Substitutions in an antibody Fv against a Bacillota methyltransferase

The starting design was an antibody Fv set against a class I SAM-dependent methyltransferase from Bacillota, possibly a single domain of it. All structures and outcomes here came from computation, not measurement. Numbering is sequential along each chain.

Target: MNEIFRQIPLYRFIMFCNETTMDKVVLDCGAGGNCPPLSLFSEYGYKTHGIEFDINQLKEANMYADEKNQDLNIEHGDMRYLKFEDETFSFVYSYNSVFHMRKEDVLKSINEMKRVLKPRGLILKIWKYCIKKLGY

Starting design: VH: EVQLVESGGGVVQPGRSLRLSCAASGFTLGDSNTHWVRQAPGRGLEWVAVIQAGSNKKHYVDSVKGRFTISRDNSKNTLYLQMNSLRAEDTAVYFCASDQGEEYPFINYWGQGTLVTVSS VL: DIQMTQSPSSLSASVGDRVTITCRASQSTSATLNWYQQKPGKAPNLLIFANNQLHSGVPSRFSGSGSGTEFTLTISSLQPEDFAAYYCLQELIKPHTFGQGTRLEIK

The predicted pose of the binder on its target:
């Protein structure tokens, strides 16, 4: 079964975010790659934060941001241990960032994303699970 | 085996400069957050500075801002601390530390330290 | 900045004792509290990360607990090699900050 309800386009998400009265502070969990979505949020005036576990994808995102003269605030990090206070972000998203995570690690990451999200904040999760064979 | 080895400590007069080095082996230094942490004789640990993984973003404790510079040479796999305008209160053992181990980005590897003594 | 206050500053105990060391933060450190052991003349060693996660290779007699602003390191049955200094560290906010340390001495 496709998880269609979890594949909301990112620019549609930012439009929903723009309609709120919340502070423009956003976290991208899995923010790496050569075209980081946080660049779009930055263009809309958001204070951006990102975490990326894969160091090569982190370097790509930072190169992209440097070329655009943007400070996206993307750091090396682990979604299971977000180094942010509770209720810090108005908006949190993760888009195709958990392809090879175990179920328990996915749950831990979801709980961390919810923890750092402000009350009435918006969250977008679009994941394709790659379920590892546990203990087989 | 992950290893961090500091060097460049010594005795210097106040107002002088000193450069510390930390050679890393068993991992790529630029792929981890790497830190300087100091410990004055008979006292506790004090975090000094970090240079972040995958970038050149740097942060410092207030007491060293404008005097100390952290840097990294990826071709030599070496971390540096340039210490200018040294003061007596900078006297400490200086440790190089890393959150190496891509599994958990928390500080978990340490060098053995190098002693810096600032005295007249 | 987050201030970290450890108690007690020093502690005398015997082999086999249960020891508890407390770290208090001036504001929430979330899940970023680490515990380190340091023997004289040596570098610190990681014991506990993320409040309560045991670092690989650390004996199970060590445990961490707590959340928010109050954290505890427990040694369930003290061994001769456990006599050392202990430090907590928060990694939430830069500058990162250590507690002032707890010296655990043999009675």
């Amino acid at each position: 079964m496709n998880e269609i309800f979890r594949q909301i386009p990112l620019y549609r998400f930012i439009m929903f975010c723009n309609e709120t009265t919340m502070d423009k502070v956003v976290l991208d969990c899995g923010a790496g790659g050569n075209c980081p979505p946080l660049s779009l949020f930055s263009e809309y005036g958001y204070k951006t934060h990102g975490i990326e576990f894969d160091i090569n994808q982190l370097k790509e995102a930072n190169m992209y941001a440097d070329e655009k003269n943007q400070d996206l605030n993307i750091e090396h990090g682990d979604m299971r241990y977000l180094k942010f206070e509770d209720e810090t972000f108005s908006f949190v998203y993760s888009y195709n960032s958990v392809f090879h995570m175990r179920k328990e690690d996915v749950l831990k990451s979801i709980n961390e994303m919810k923890r750092v999200l402000k009350p009435r904040g918006l969250i977008l999760k679009i994941w394709k699970y790659c379920i590892k064979k546990l203990g087989y | 085996e992950v290893q961090l080895v500091e060097s460049g400590g010594g005795v210097v007069q106040p107002g002088r400069s000193l450069r510390l080095s930390c050679a890393a082996s068993g991992f790529t230094l630029g792929d981890s957050n790497t830190h300087w942490v100091r410990q004055a004789p008979g006292r506790g640990l004090e975090w000094v500075a970090v240079i972040q993984a995958g970038s050149n973003k740097k942060h410092y404790v207030d007491s060293v801002k404008g005097r100390f510079t952290i840097s990294r040479d990826n071709s030599k796999n070496t971390l540096y601390l340039q210490m200018n305008s040294l003061r007596a209160e900078d006297t400490a053992v200086y440790f190089c530390a890393s959150d190496q181990g891509e599994e958990y980005p928390f500080i978990n590897y340490w060098g053995q330290g190098t002693l810096v003594t600032v005295s007249s | 900045d987050i201030q970290m206050t450890q108690s007690p500053s020093s502690l005398s105990a015997s082999v086999g004792d249960r020891v508890t060391i407390t770290c208090r933060a001036s504001q929430s450190t979330s899940a970023t509290l680490n515990w380190y052991q340091q023997k004289p003349g040596k570098a610190p060693n990681l014991l506990i990360f993320a409040n309560n996660q045991l670092h690989s290779g650390v004996p199970s007699r060590f445990s961490g607990s707590g959340s928010g602003t109050e954290f505890t390191l427990t040694i369930s049955s003290l061994q001769p090699e456990d006599f050392a200094a202990y430090y907590c560290l928060q990694e939430l906010i830069k500058p990162h900050t250590f507690g002032q340390g707890t010296r655990l001495e043999i009675k």

Heavy Asp31 formed a salt bridge with target Lys59, and heavy Lys57 with target Asp71. Heavy Tyr104, heavy Phe106 and light Ala50 gathered around target Tyr81. Light Glu91 paired with target Lys83, while light Leu92 lay along target Lys83, Phe84 and Glu85.

Trial 1 changed heavy glycine 54 to alanine and heavy serine 55 to glycine. Predicted affinity worsened sharply. The Gly54 backbone had hydrogen-bonded to target Asn62, which Ser55 grazed. The variant could not be placed reliably, leaving the cause unclear, and the starting design remained the current lead.

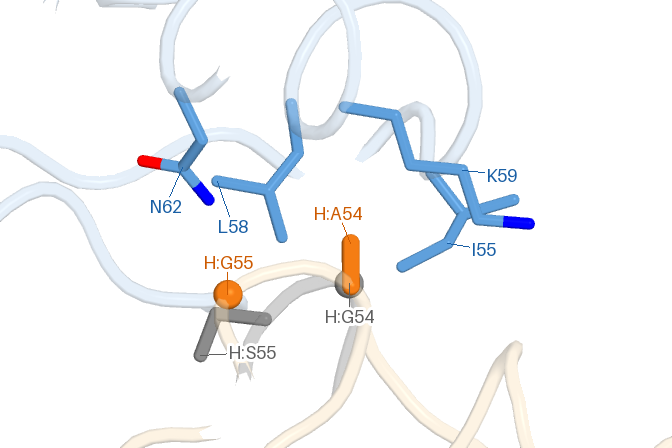
Heavy Ala54 and Gly55 overlaid on the starting pose near target Lys59 and Asn62, with old side chains gray, new ones orange and target residues blue. Each close-up shows one of several predicted models, with close polar atoms joined by dashes; the text follows the consensus of the predictions, so the two can differ.

In trial 2, due to light isoleucine 93 to arginine, the modelled interaction was severely undermined. Ile93 had only brushed target Glu85. Arginine might have paired with that acid, but no dependable pose emerged.

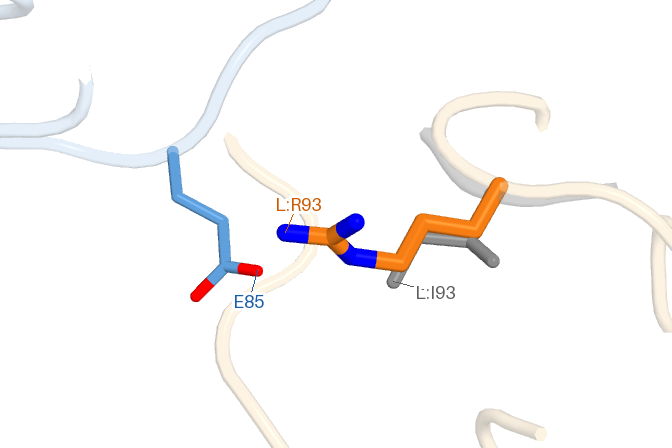
Light Arg93 overlaid on the starting pose near target Glu85.

Trial 3 combined heavy glycine 54 to alanine with light lysine 94 to glycine, and the predicted effect was strongly unfavorable. Lys94 had made marginal contact with target Glu75. Placement was again uncertain, and Ala54, though shared with trial 1, had not been tested alone.

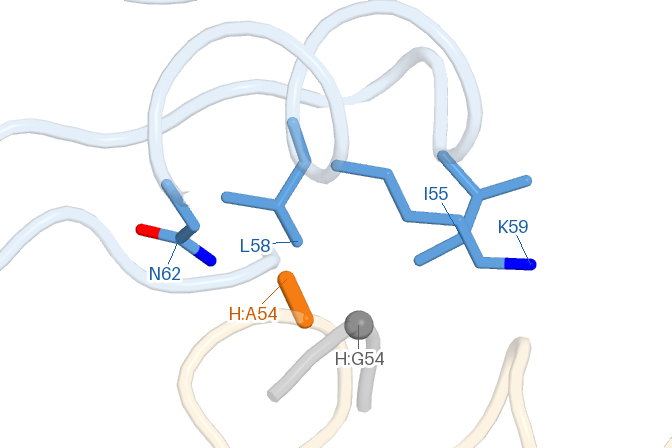
Heavy Ala54 overlaid on the starting pose near target Leu58 and Asn62.

Trial 4, light serine 30 to glutamine with light leucine 92 to tryptophan, was predicted to be highly destabilizing. Ser30 had hydrogen-bonded to target Arg115 and the target Phe84 backbone, near the Leu92 contact. Larger residues may have crowded this patch, but there was no trustworthy pose to confirm it.

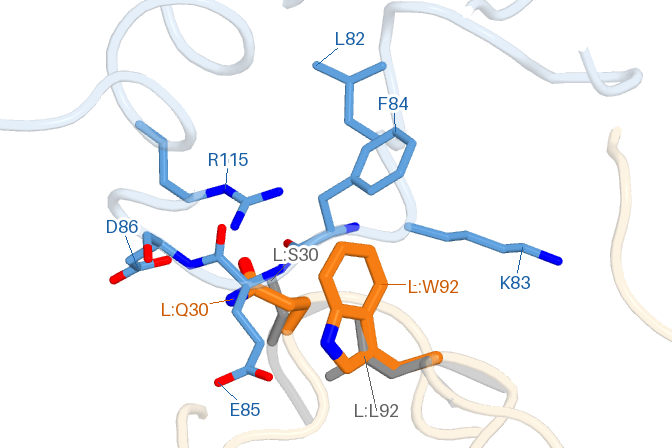
Light Gln30 and Trp92 overlaid on the starting pose near target Phe84 and Arg115.

Trial 5 changed light alanine 50 to phenylalanine and light glutamine 53 to glutamate. Expected affinity fell steeply. Ala50 had rested against target Tyr81, possibly with little room for a ring, while Gln53 skimmed target Tyr81 and Lys108. The binding geometry was unresolved, and the starting design stayed in place.

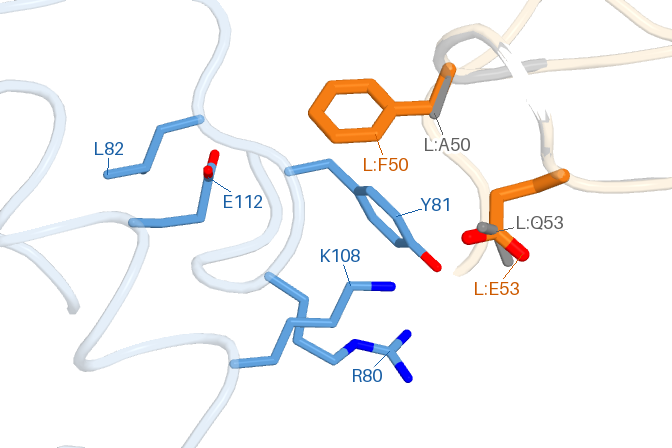
Light Phe50 and Glu53 overlaid on the starting pose near target Tyr81 and Lys108.

In trial 6, due to heavy glycine 54 to valine, the modelled interaction was reinforced. In place of the backbone hydrogen bond to target Asn62, valine packed against target Leu58, Lys59 and Asn62. Its branched side chain probably covered nonpolar helix surface that glycine could not reach. The earlier alanine results therefore did not reflect a need for glycine. This variant became the current lead.

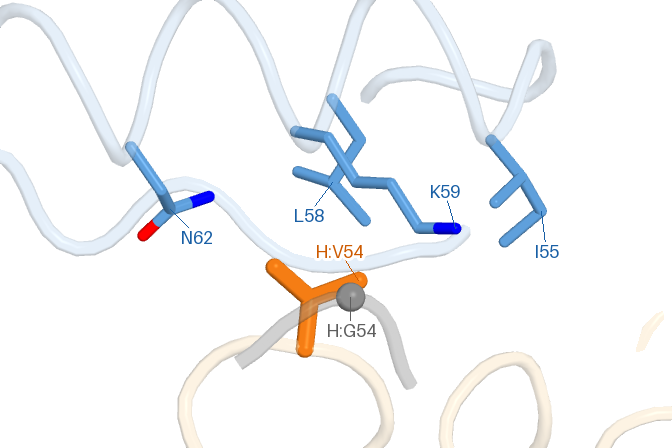
Heavy Val54 beside target Leu58, Lys59 and Asn62.

Trial 7 paired heavy glycine 101 to isoleucine with heavy glutamate 102 to asparagine, and the predicted effect was favorable. Glu102 had grazed target Phe53, but neither new residue held a steady target contact, so the contacts did not explain the gain. Both were carried into the current lead.

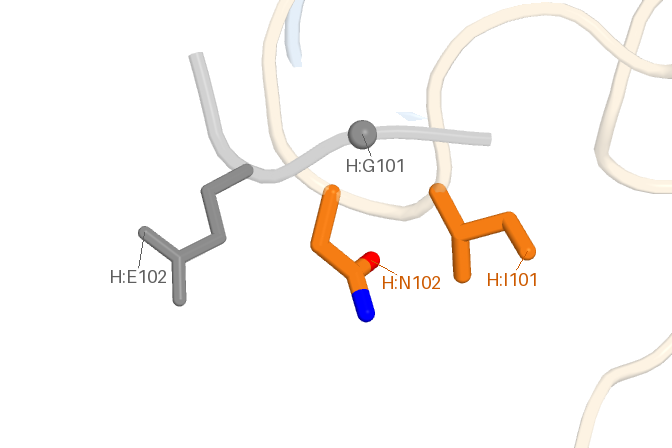
Heavy Ile101 and Asn102, with no target residue close enough to draw.

Trial 8, light leucine 92 to arginine, was predicted to be strongly destabilizing. Arginine kept the packing along target Lys83 to Glu85 and added a salt bridge to Glu85. However, a hydrogen bond that light Gln27 made to Glu85 in the current lead disappeared. The new charge pair apparently did not make up for disturbing that arrangement, and leucine was retained.

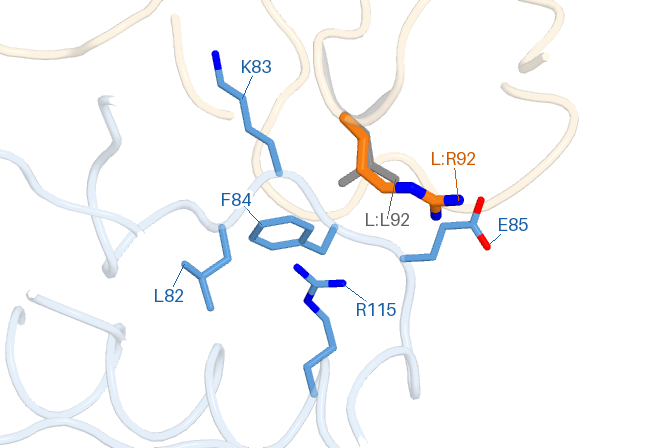
Light Arg92 beside target Lys83, Phe84 and Glu85.

Trial 9 changed light serine 30 to histidine and light isoleucine 93 to threonine. Predicted affinity worsened. Histidine preserved the hydrogen bond to target Arg115 and reached target Asp86. Threonine, though, barely met target Glu85, against which Ile93 had by then packed, and light Leu92 also lost its packing there. Thinner coverage of Glu85 may explain the decline, and neither substitution was kept.

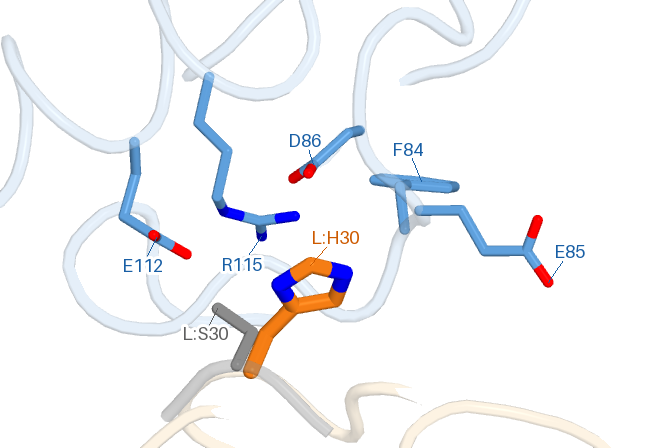
Light His30 near target Asp86 and Arg115.

In trial 10, due to heavy aspartate 99 to glutamate and heavy tyrosine 104 to proline, the modelled interaction was strengthened. In the current lead, Tyr104 had only skimmed target Phe53, whereas proline packed against target Tyr81 and may have stiffened the loop. The longer Glu99 just reached target Lys83, which Asp99 had not steadily contacted. Heavy Pro105 lost its packing on target Asp78. The contributions could not be separated, and both substitutions joined the current lead.

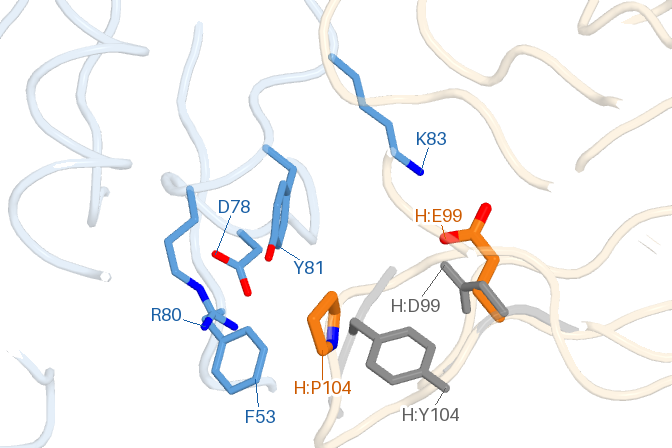
Heavy Pro104 and Glu99 near target Tyr81 and Lys83.

Trial 11 combined light glutamine 53 to asparagine with light leucine 92 to arginine, and the predicted effect was unfavorable. Asn53 still brushed target Tyr81 but no longer target Lys108. Arg92 exchanged leucine's packing for a salt bridge to target Asp86, close to the like charge of target Arg115, and the light Gln27 hydrogen bond was lost again. New bonds from heavy Ser55 to target Glu75 and heavy Glu99 to target Lys83 evidently did not compensate.

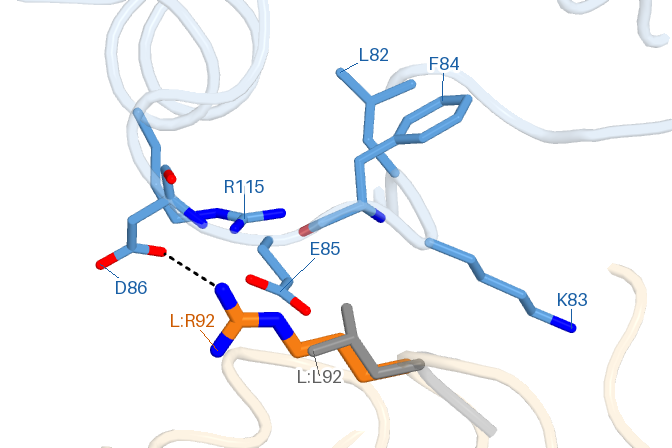
Light Arg92 near target Asp86 and Arg115.

Trial 12, light alanine 31 to valine with light proline 95 to serine, was predicted to be roughly neutral. Valine, like alanine, only grazed target Tyr81, and position 95 had no steady contact in either form. Gains and losses elsewhere seemed to balance, and the current lead stood.

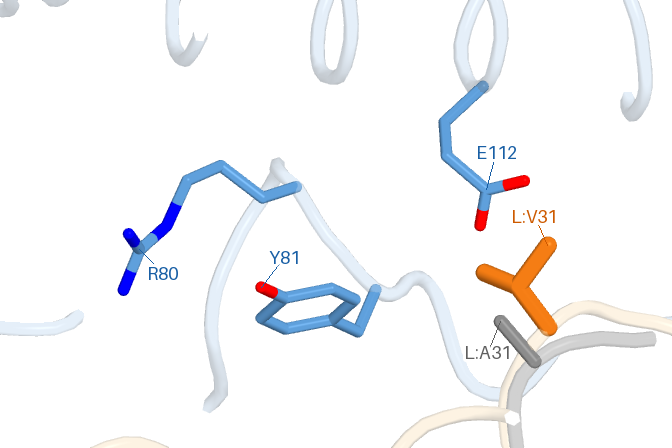
Light Val31 near target Tyr81.

Trial 13 changed light leucine 33 to valine and light histidine 55 to glutamine. Expected affinity was about maintained. Neither position steadily engaged the target before or after, which probably explains the tolerance, although light Ala31 settled against target Tyr81. The pair was not adopted.

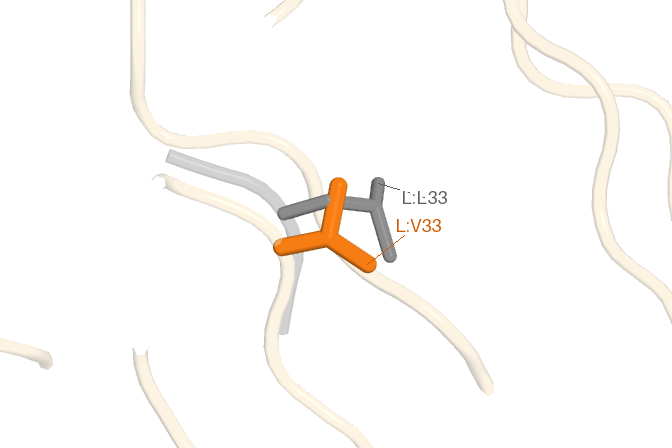
Light Val33, with no target residue close enough to draw.

In trial 14, with heavy valine 54 to proline and heavy asparagine 102 to tyrosine, the modelled interaction was largely undisturbed. Proline kept the packing against target Leu58, Lys59 and Asn62, suggesting that another compact nonpolar residue could serve. It lost target Ile55, which heavy Ile101 picked up. Tyr102, like Asn102 in the current lead, merely brushed target Phe53. Neither substitution was carried forward.

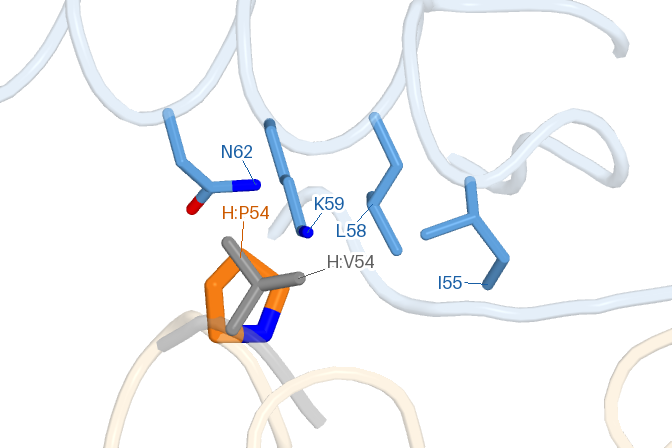
Heavy Pro54 beside target Ile55, Leu58, Lys59 and Asn62.

Trial 15 paired heavy glutamine 52 to tyrosine with light leucine 92 to tryptophan, and the predicted effect was unfavorable. Both aromatics kept their predecessors' contacts, Tyr52 with target Glu75 and Trp92 with target Lys83 to Glu85. Heavy Ile101 gained target Ile55, but heavy Pro105 lost target His76 and light Gln27 lost its hydrogen bond. The added bulk may have displaced these neighbors.

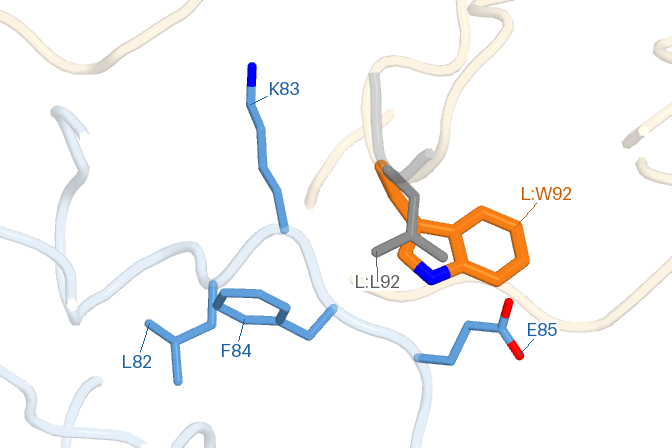
Light Trp92 beside target Lys83, Phe84 and Glu85.

Trial 16, light threonine 32 to tryptophan with light leucine 92 to glutamate, was predicted to be destabilizing. Thr32 had been in faint contact with the target, whereas tryptophan packed against target Tyr81, Lys83 and Glu112 and hydrogen-bonded to Glu112 and the Leu82 backbone. Glu92 still lay on target Lys83 and Phe84 and bonded to the Glu85 backbone, but the light Gln27 bond was again absent. An acid beside target Glu85 may have outweighed the added contacts, although neither substitution was isolated.

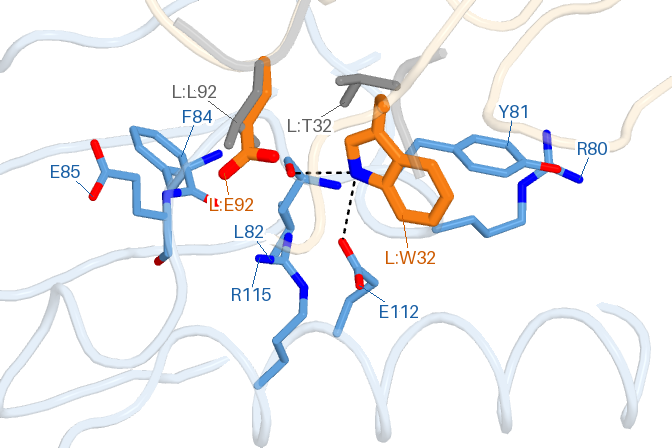
Light Glu92 and Trp32 near target Tyr81, Glu85 and Glu112.

The best design overall was that of trial 10, carrying heavy Val54, Glu99, Ile101, Asn102 and Pro104 with the original light chain. Its interface was modelled with confidence, and its predicted binding was far better than at the start.

Final design: VH: EVQLVESGGGVVQPGRSLRLSCAASGFTLGDSNTHWVRQAPGRGLEWVAVIQAVSNKKHYVDSVKGRFTISRDNSKNTLYLQMNSLRAEDTAVYFCASEQINEPPFINYWGQGTLVTVSS VL: DIQMTQSPSSLSASVGDRVTITCRASQSTSATLNWYQQKPGKAPNLLIFANNQLHSGVPSRFSGSGSGTEFTLTISSLQPEDFAAYYCLQELIKPHTFGQGTRLEIK

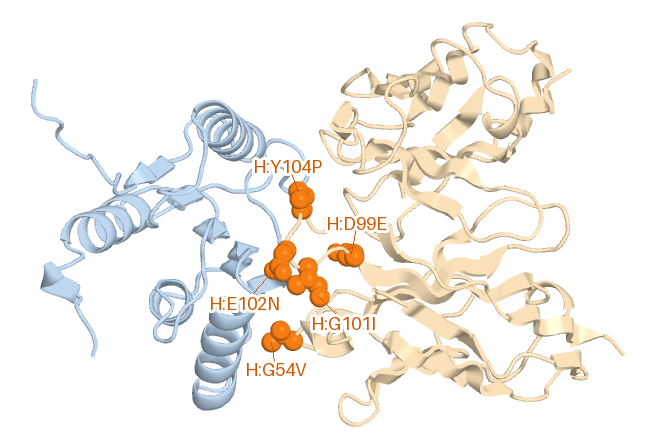
The final complex, with the target pale blue, the binder pale orange and side chains differing from the start as orange spheres.

For this target, the predictions favored a compact nonpolar residue, valine or possibly proline, at heavy 54 against the helix bearing target Ile55, Leu58, Lys59 and Asn62. They favored rings at heavy Pro104, Pro105 and Phe106, with a small light Ala50, across the target surface from His76 to Lys83. The preferred design kept complementary charges at heavy Asp31, heavy Lys57 and light Glu91, facing target Lys59, Asp71 and Lys83. It also kept aliphatic light Leu92 and Ile93 against target Glu85, with polar light Gln27 and Ser30 bonding to target Glu85 and Arg115. The predictions argued against arginine at light 92 or 93 and, less certainly because they came paired with other substitutions, against tryptophan or glutamate at light 92 and aromatics at light 50 or heavy 52.